# A nanobody against a GreA/GreB C-terminal domain protein

The target is a transcription elongation factor GreA/GreB C-terminal domain-containing protein from Gammaproteobacteria.

Target sequence: MRHPFFFRGRPIDYACVISRVENLAAGCGLTRAAINCTIRYLDLSSGKRQVITLTQPTEANPSAGLVSILSPLGAALLSSAEQEVVGVRILGMERKLRVLDVHR

Starting nanobody, numbered sequentially: QVQLVESGGGLVQPGGSLRLSCAASGSVFKLNEMGWYRQAPGEQRESVASMSRKGYTYYADSVKGRFTISRDNAKNTVALQMNSLKPEDTAVYYCHAVSLGRGGALEYWGQGTQVTVSS

Modelled complex:
Amino acid sequence: MRHPFFFRGRPIDYACVISRVENLAAGCGLTRAAINCTIRYLDLSSGKRQVITLTQPTEANPSAGLVSILSPLGAALLSSAEQEVVGVRILGMERKLRVLDVHR
Amino acid sequence: QVQLVESGGGLVQPGGSLRLSCAASGSVFKLNEMGWYRQAPGEQRESVASMSRKGYTYYADSVKGRFTISRDNAKNTVALQMNSLKPEDTAVYYCHAVSLGRGGALEYWGQGTQVTVSS
Repeated sequence: MRHPFFFRGRPIDYACVISRVENLAAGCGLTRAAINCTIRYLDLSSGKRQVITLTQPTEANPSAGLVSILSPLGAALLSSAEQEVVGVRILGMERKLRVLDVHR
Repeated sequence: QVQLVESGGGLVQPGGSLRLSCAASGSVFKLNEMGWYRQAPGEQRESVASMSRKGYTYYADSVKGRFTISRDNAKNTVALQMNSLKPEDTAVYYCHAVSLGRGGALEYWGQGTQVTVSS
């Protein structure tokens, strides 16, 4: 006689797994910034637009627009999507950035 | 190679209206943003209005409520409806487009069209 399909490490709750998949699906229409994404943003205080690519720390080269995900700017932009406003502190100054585009 | 061609500039009295149009042609792939900059004599070129491919807009504070940007993605055109024009709106208006790819952005500029607001 077989026990009813459990299984080492029985799922605690199948509905919990379904809910997590549904949450990911609800976000599928938004491109969110991740490592190797190129992001264009508007600095709301200066009115200037900038383009950067998020990188691992070892690949960072800020002068070439390669911004570490561990830097203040990179961390602020990680997981952002277009039209989100993110805050970042640079040299004691708060800056508000509006994400314009995210390109994977 | 993308080419931007503006039209619709001219001379208008204060309070009047103009509609600028811009068409992109050539190796047009996907233009993430199209919009308008302007430059008055002796001043820096400034962003006036823009629209993303998905319809998100930006307006400079000085033009909000008076200017309306529209975009036709299928035709790669952008238009700027300028109402309640003021003498300080006098400038050369440039069509601008951005294509974003891996590692950077390409910017394209039109030749400019003169808008003069004068009584």

All structures and effects on binding here are computed predictions, not measurements.

## The loops facing target R40, R49 and E82

Round 1 swaps S to D at position 50 in CDR2 and G to F at position 101 in CDR3. The variant will presumably bind more strongly than the starting design. S50 only grazes target R49, whereas D50 forms a salt bridge with it, and the backbone of F101 hydrogen-bonds to target T38. The pose also shifts, so neither swap can take sole credit. This variant becomes the parent sequence, the best design so far.

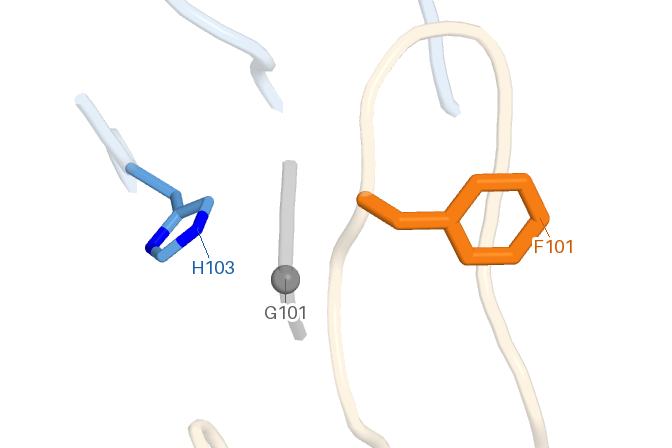
G to F at position 101 near target H103, with the old side chain gray, the new one orange and target residues blue. The close-ups each come from a single predicted structure, whose polar contacts are dashed; the discussion ignores those that don't recur across predictions.

Round 2 swaps E to K at position 33 in CDR1 and F to L at position 101. In predicted binding, the parent sequence has a large advantage. The variant finds no reliable pose. E33 forms a salt bridge with target R40, which lysine would probably repel, though this pair cannot separate the two swaps.

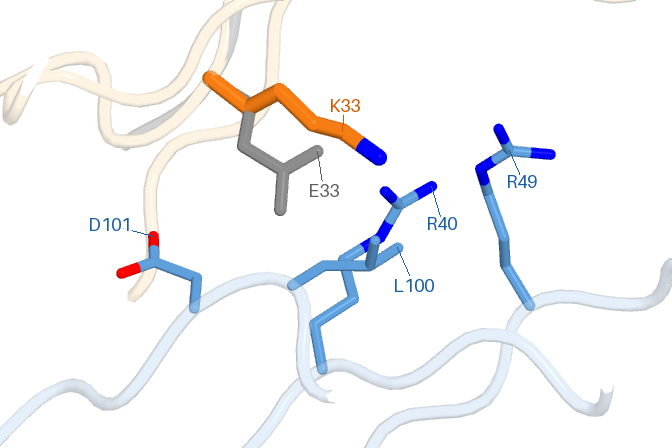
E to K at position 33, overlaid on the earlier pose, near target R40, R49 and D101.

Round 3 swaps Y to S at position 56 in CDR2. The variant looks like a better binder in the model and becomes the parent sequence. Tyrosine rests against target L30, E82 and Q83. Serine gives up L30 but adds a hydrogen bond to E82, while binder K54 gains one to the backbone of target V102. A small hydroxyl side chain may let the loop settle closer.

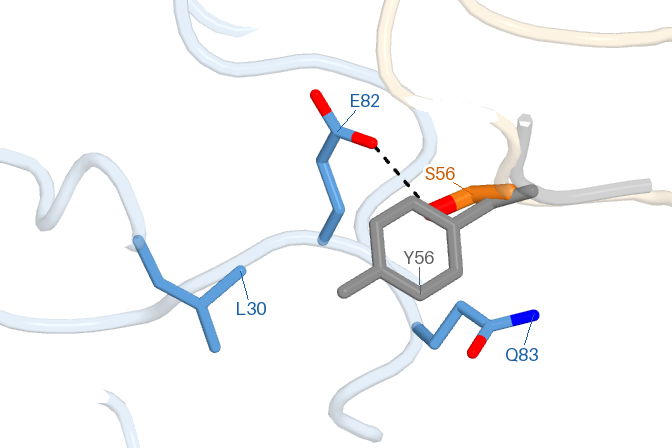
Y to S at position 56, with target L30, E82 and Q83.

## CDR3 near target E59

Round 4 swaps R to A at position 102. There is reason to expect much weaker binding. R102 hydrogen-bonds to target N36, pairs with E59 and lies against L66. Alanine has neither the reach nor the charge for this, and the complex cannot be placed with confidence, suggesting that the arginine is an anchor.

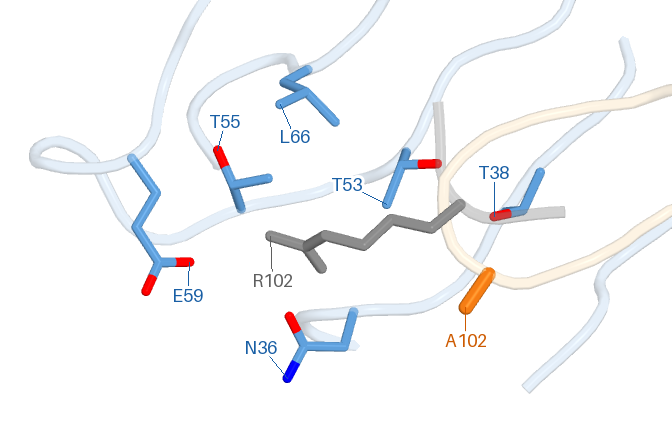
R to A at position 102, with target N36, E59 and L66.

## CDR1 and CDR2 around target R40, Q83 and H103

Round 5 swaps N to S at position 32 in CDR1 and D to S at position 50. Our calculations indicate that the pair strongly disfavors complex formation. N32 hydrogen-bonds to target H103, while D50 now only brushes target R40. Neither serine keeps a stable contact, and binder K54 loses its salt bridge with target E82.

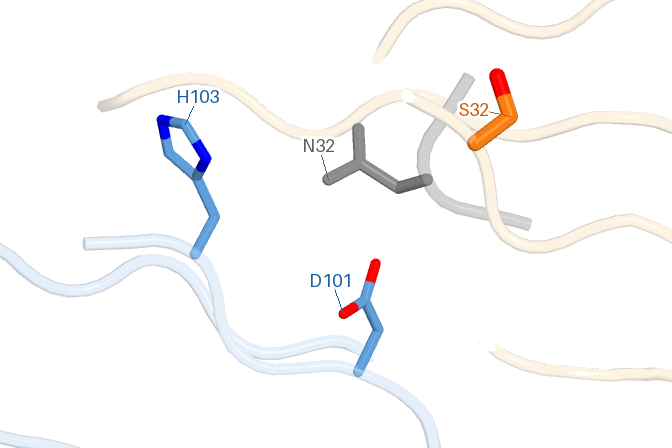
N to S at position 32, with target D101 and H103.

Round 6 swaps E to K at position 33 alone. This is expected to lower affinity sharply. Again no dependable pose emerges, so the charge reversal is enough without the change at 101. Lysine might suit nearby target D101, but pairing with R40 appears to matter more.

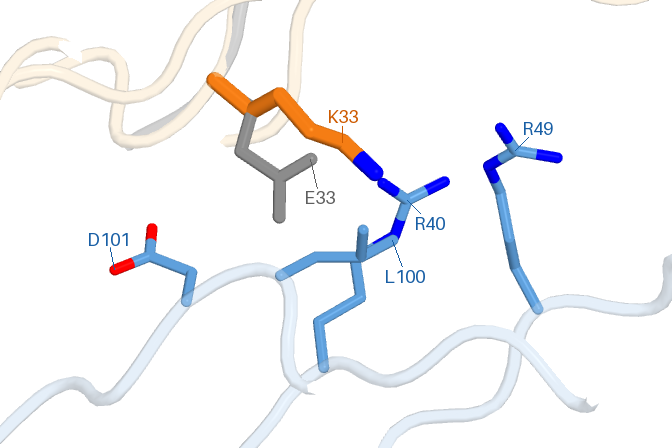
E to K at position 33, laid onto the earlier pose, with target R40, R49 and D101.

Round 7 swaps T to D at position 57 in CDR2. The variant will presumably bind on par with the parent sequence, which stays. Both side chains merely skim target Q83 and R98, and the added negative charge forms no salt bridge.

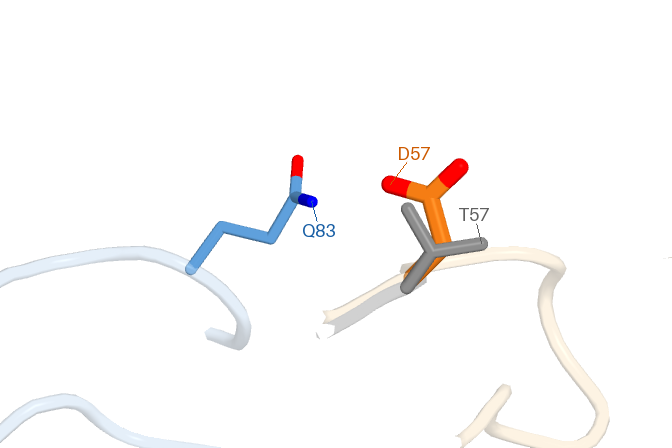
T to D at position 57, beside target Q83.

## Both flanks of the interface and its center

Round 8 swaps S to Y at position 56 and R to T at position 102. The predicted advantage goes to the parent sequence by a wide margin. Y56 loses the hydrogen bond to target E82. T102 makes a backbone hydrogen bond to target H103 but drops arginine's contacts with N36, E59 and L66. Rounds 3 and 4 suggest that both swaps contribute.

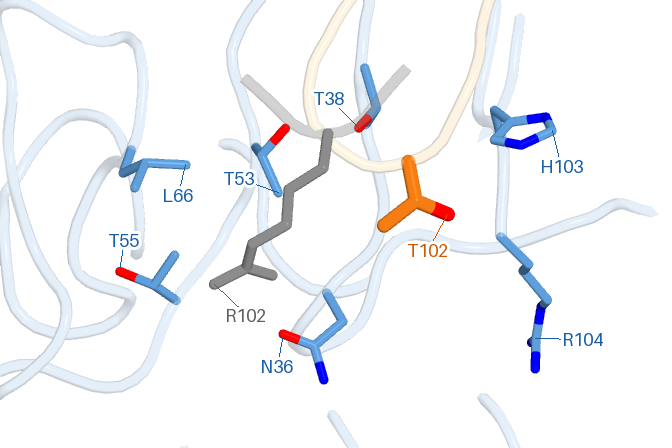
R to T at position 102, with target N36, L66 and H103.

Round 9 swaps F to S at position 29 and E to D at position 33, both in CDR1. The variant looks like a better binder by prediction and becomes the parent sequence. Neither residue at 29 holds a lasting target contact. The shorter D33 keeps the salt bridge with target R40 and remains near the like charge of D101. Binder F101 loses its backbone bond to target T38. These contacts do not explain the gain.

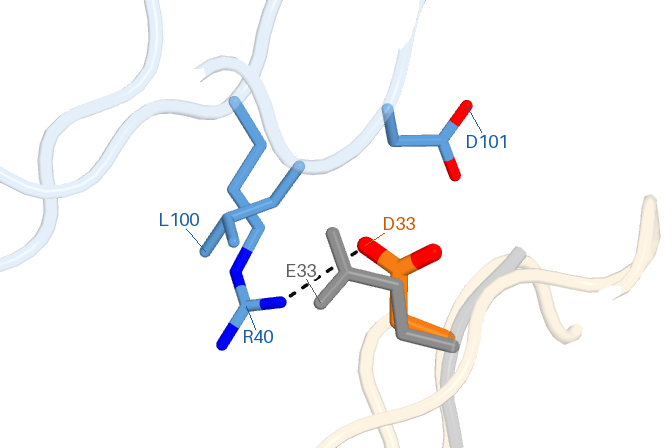
E to D at position 33, with target R40, L100 and D101.

Round 10 swaps S to N at position 52 in CDR2 and L to R at position 100 in CDR3. There is reason to expect far weaker binding. No credible pose remains. S52 hydrogen-bonds to target E82, and binder L100 nestles against target R40, V51, D101 and H103. A larger residue at 52 may crowd the site, and a positive charge beside R40 may be repelled. Either could be responsible.

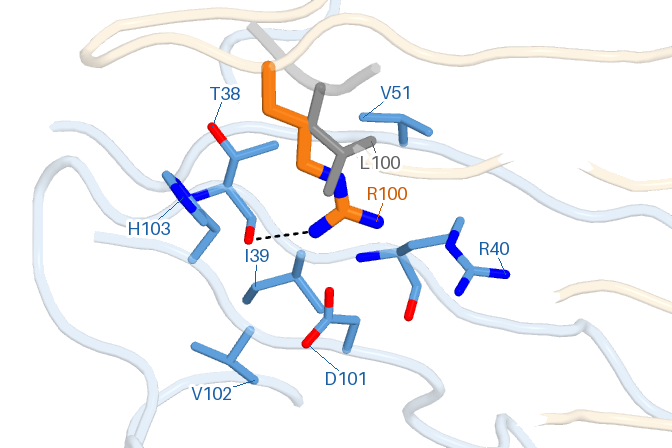
L to R at position 100, with target R40, V51, D101 and H103.

Round 11 swaps S to P at position 56. Our calculations indicate a roughly neutral effect on complex formation, so the parent sequence stays. Proline loses the hydrogen bond to target E82 and only grazes Q83, and binder K54 loses its bridge to E82. However, binder T57 now leans on target E82 and L100, perhaps compensating. Compactness at 56 may therefore matter more than the hydroxyl.

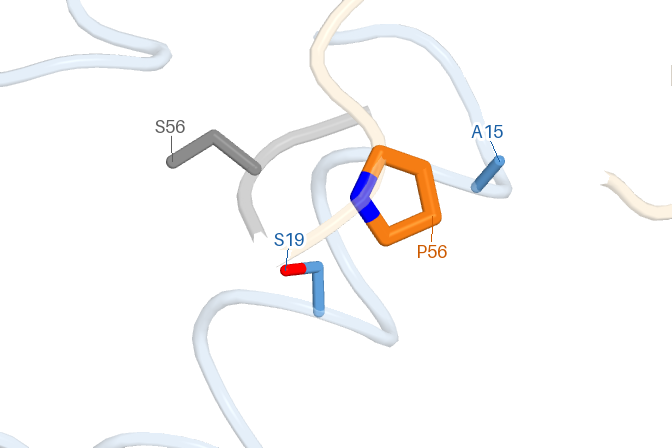
S to P at position 56, with the old binder laid onto the new pose and target A15 and S19 shown.

Round 12 swaps N to S at position 32 alone. This is expected to lower affinity greatly. The shorter serine hydrogen-bonds to target D101 instead of H103, and binder L100 loses contact with target R40 and D101. Asparagine may help hold the neighboring CDR3 in place.

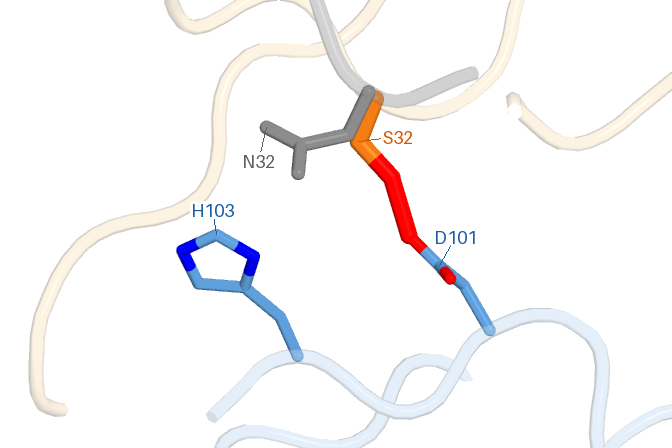
N to S at position 32, near target D101 and H103.

Round 13 swaps D to S at position 50 and S to Y at position 56. The variant will presumably bind much more weakly than the parent sequence. By now D50 bridges both target R40 and R49, whereas serine hardly reaches R49. Y56 again forfeits the hydrogen bond to target E82. Both losses are plausible causes.

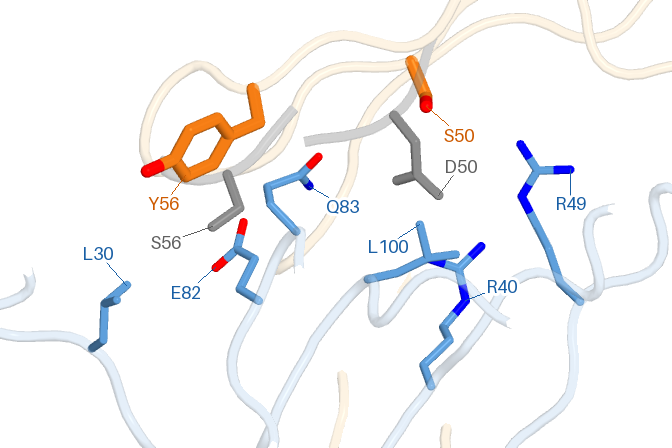
S to Y at position 56 and D to S at position 50, with target R40, R49, E82 and Q83.

## CDR3 along target T53 and the end of CDR2

Round 14 swaps T to I at position 57 and G to R at position 103 in CDR3. Predicted binding heavily favors the parent sequence. Backbone hydrogen bonds from T57 to target R98 and from G103 to target T53 disappear. R103 reaches target N36 and E59, the partners of binder R102, while binder N32, K54 and L100 each lose a contact. The new arginine may compete for an occupied site.

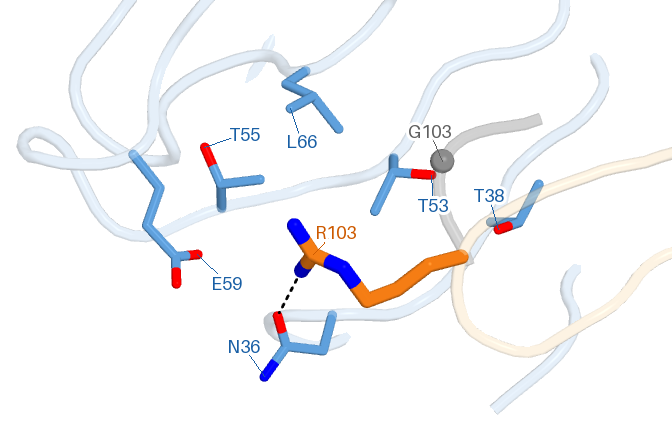
G to R at position 103, with the old binder laid onto the new pose, near target N36, T53 and E59.

Round 15 swaps Y to L at position 59 in CDR2 and R to L at position 102. The variant looks like a far worse binder in the model, with no trustworthy pose. Y59 has no persistent target contact, so suspicion falls on 102, as in round 4. Leucine is hydrophobic like arginine's stem but cannot bond to target N36 or E59.

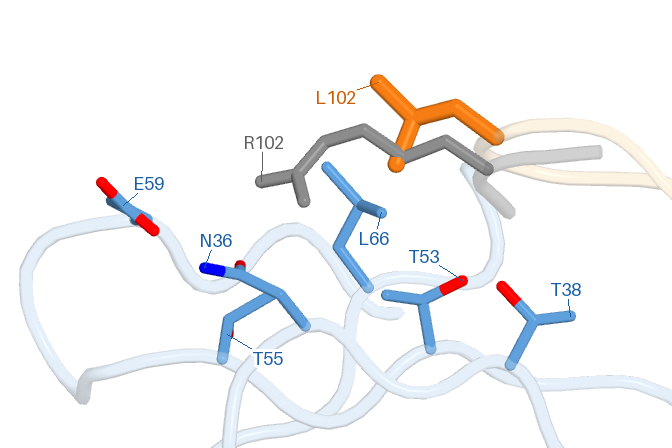
R to L at position 102, overlaid on the earlier pose, with target N36, T53, E59 and L66.

## Around target L42, D101 and E82

Round 16 swaps N to Y at position 32 and Y to Q at position 58 in CDR2. There is reason to expect much weaker binding. Y32 still hydrogen-bonds to target H103 and adds packing, but Q58 only skims target L42, where the tyrosine ring lay. Binder K54 also loses its bridge to target E82. Lost hydrophobic contact at 58 or extra bulk at 32 could be the cause.

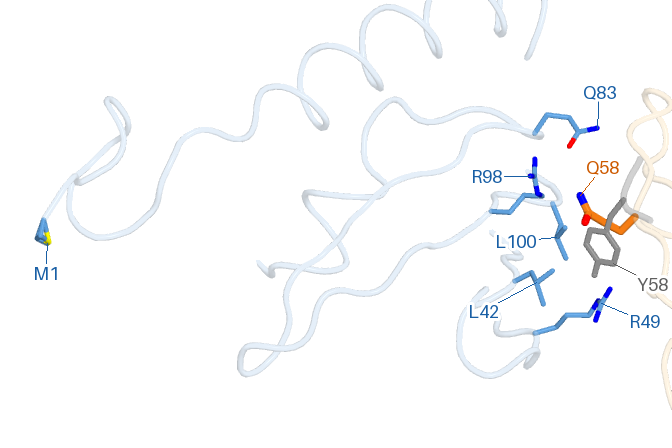
Y to Q at position 58, with target L42, R49, R98 and L100.

Round 17 swaps S to Y at position 52. This is expected to reduce affinity substantially. Tyrosine presses against target L100 and D101 but gives up the hydrogen bond to E82. Binder K54 and S56 also lose contacts with E82, so the ring probably pushes CDR2 out of position.

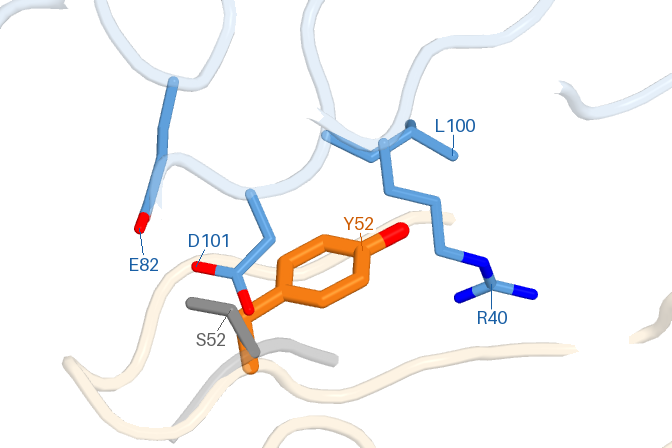
S to Y at position 52, with target E82, L100 and D101.

## What the target asks of a binder

The best design comes from round 9 and is predicted to bind far better than the start, with a confidently modelled interface. It carries S29, D33, D50, S56 and F101.

Final sequence: QVQLVESGGGLVQPGGSLRLSCAASGSVSKLNDMGWYRQAPGEQRESVADMSRKGSTYYADSVKGRFTISRDNAKNTVALQMNSLKPEDTAVYYCHAVSLFRGGALEYWGQGTQVTVSS

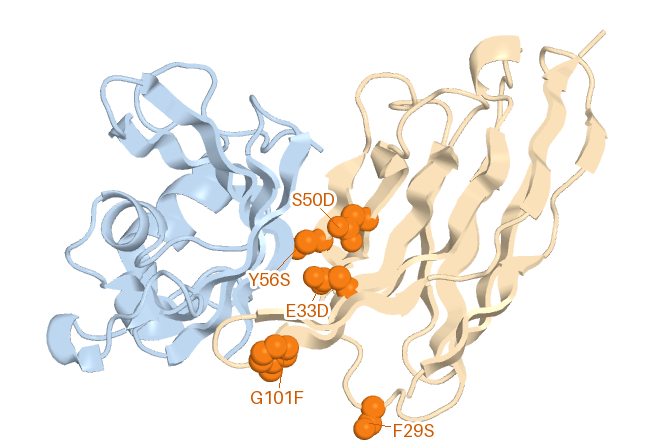
The final complex, with the target pale blue, the binder pale orange and side chains that differ from the start as orange spheres.

The predictions favor matching the target's charges patch by patch. Acidic binder residues at 33 and 50 meet target R40 and R49. Binder K54 pairs with target E82 and D101, and binder R102 with target E59, while also contacting N36, T53 and L66.

They also favor compact residues at 52 and 56 beside target E82, and asparagine at 32 facing target H103. Binder L100, Y58 and G103 seem worth keeping for their packing and backbone contacts, though each is changed only alongside another swap. Position 57 tolerates aspartate, and 56 tolerates proline.

The predictions argue against lysine at 33, serine at 32, tyrosine at 52 or 56, and giving up the arginine at 102. On this surface, new contacts seldom appear to repay the disruption of existing salt bridges and hydrogen bonds.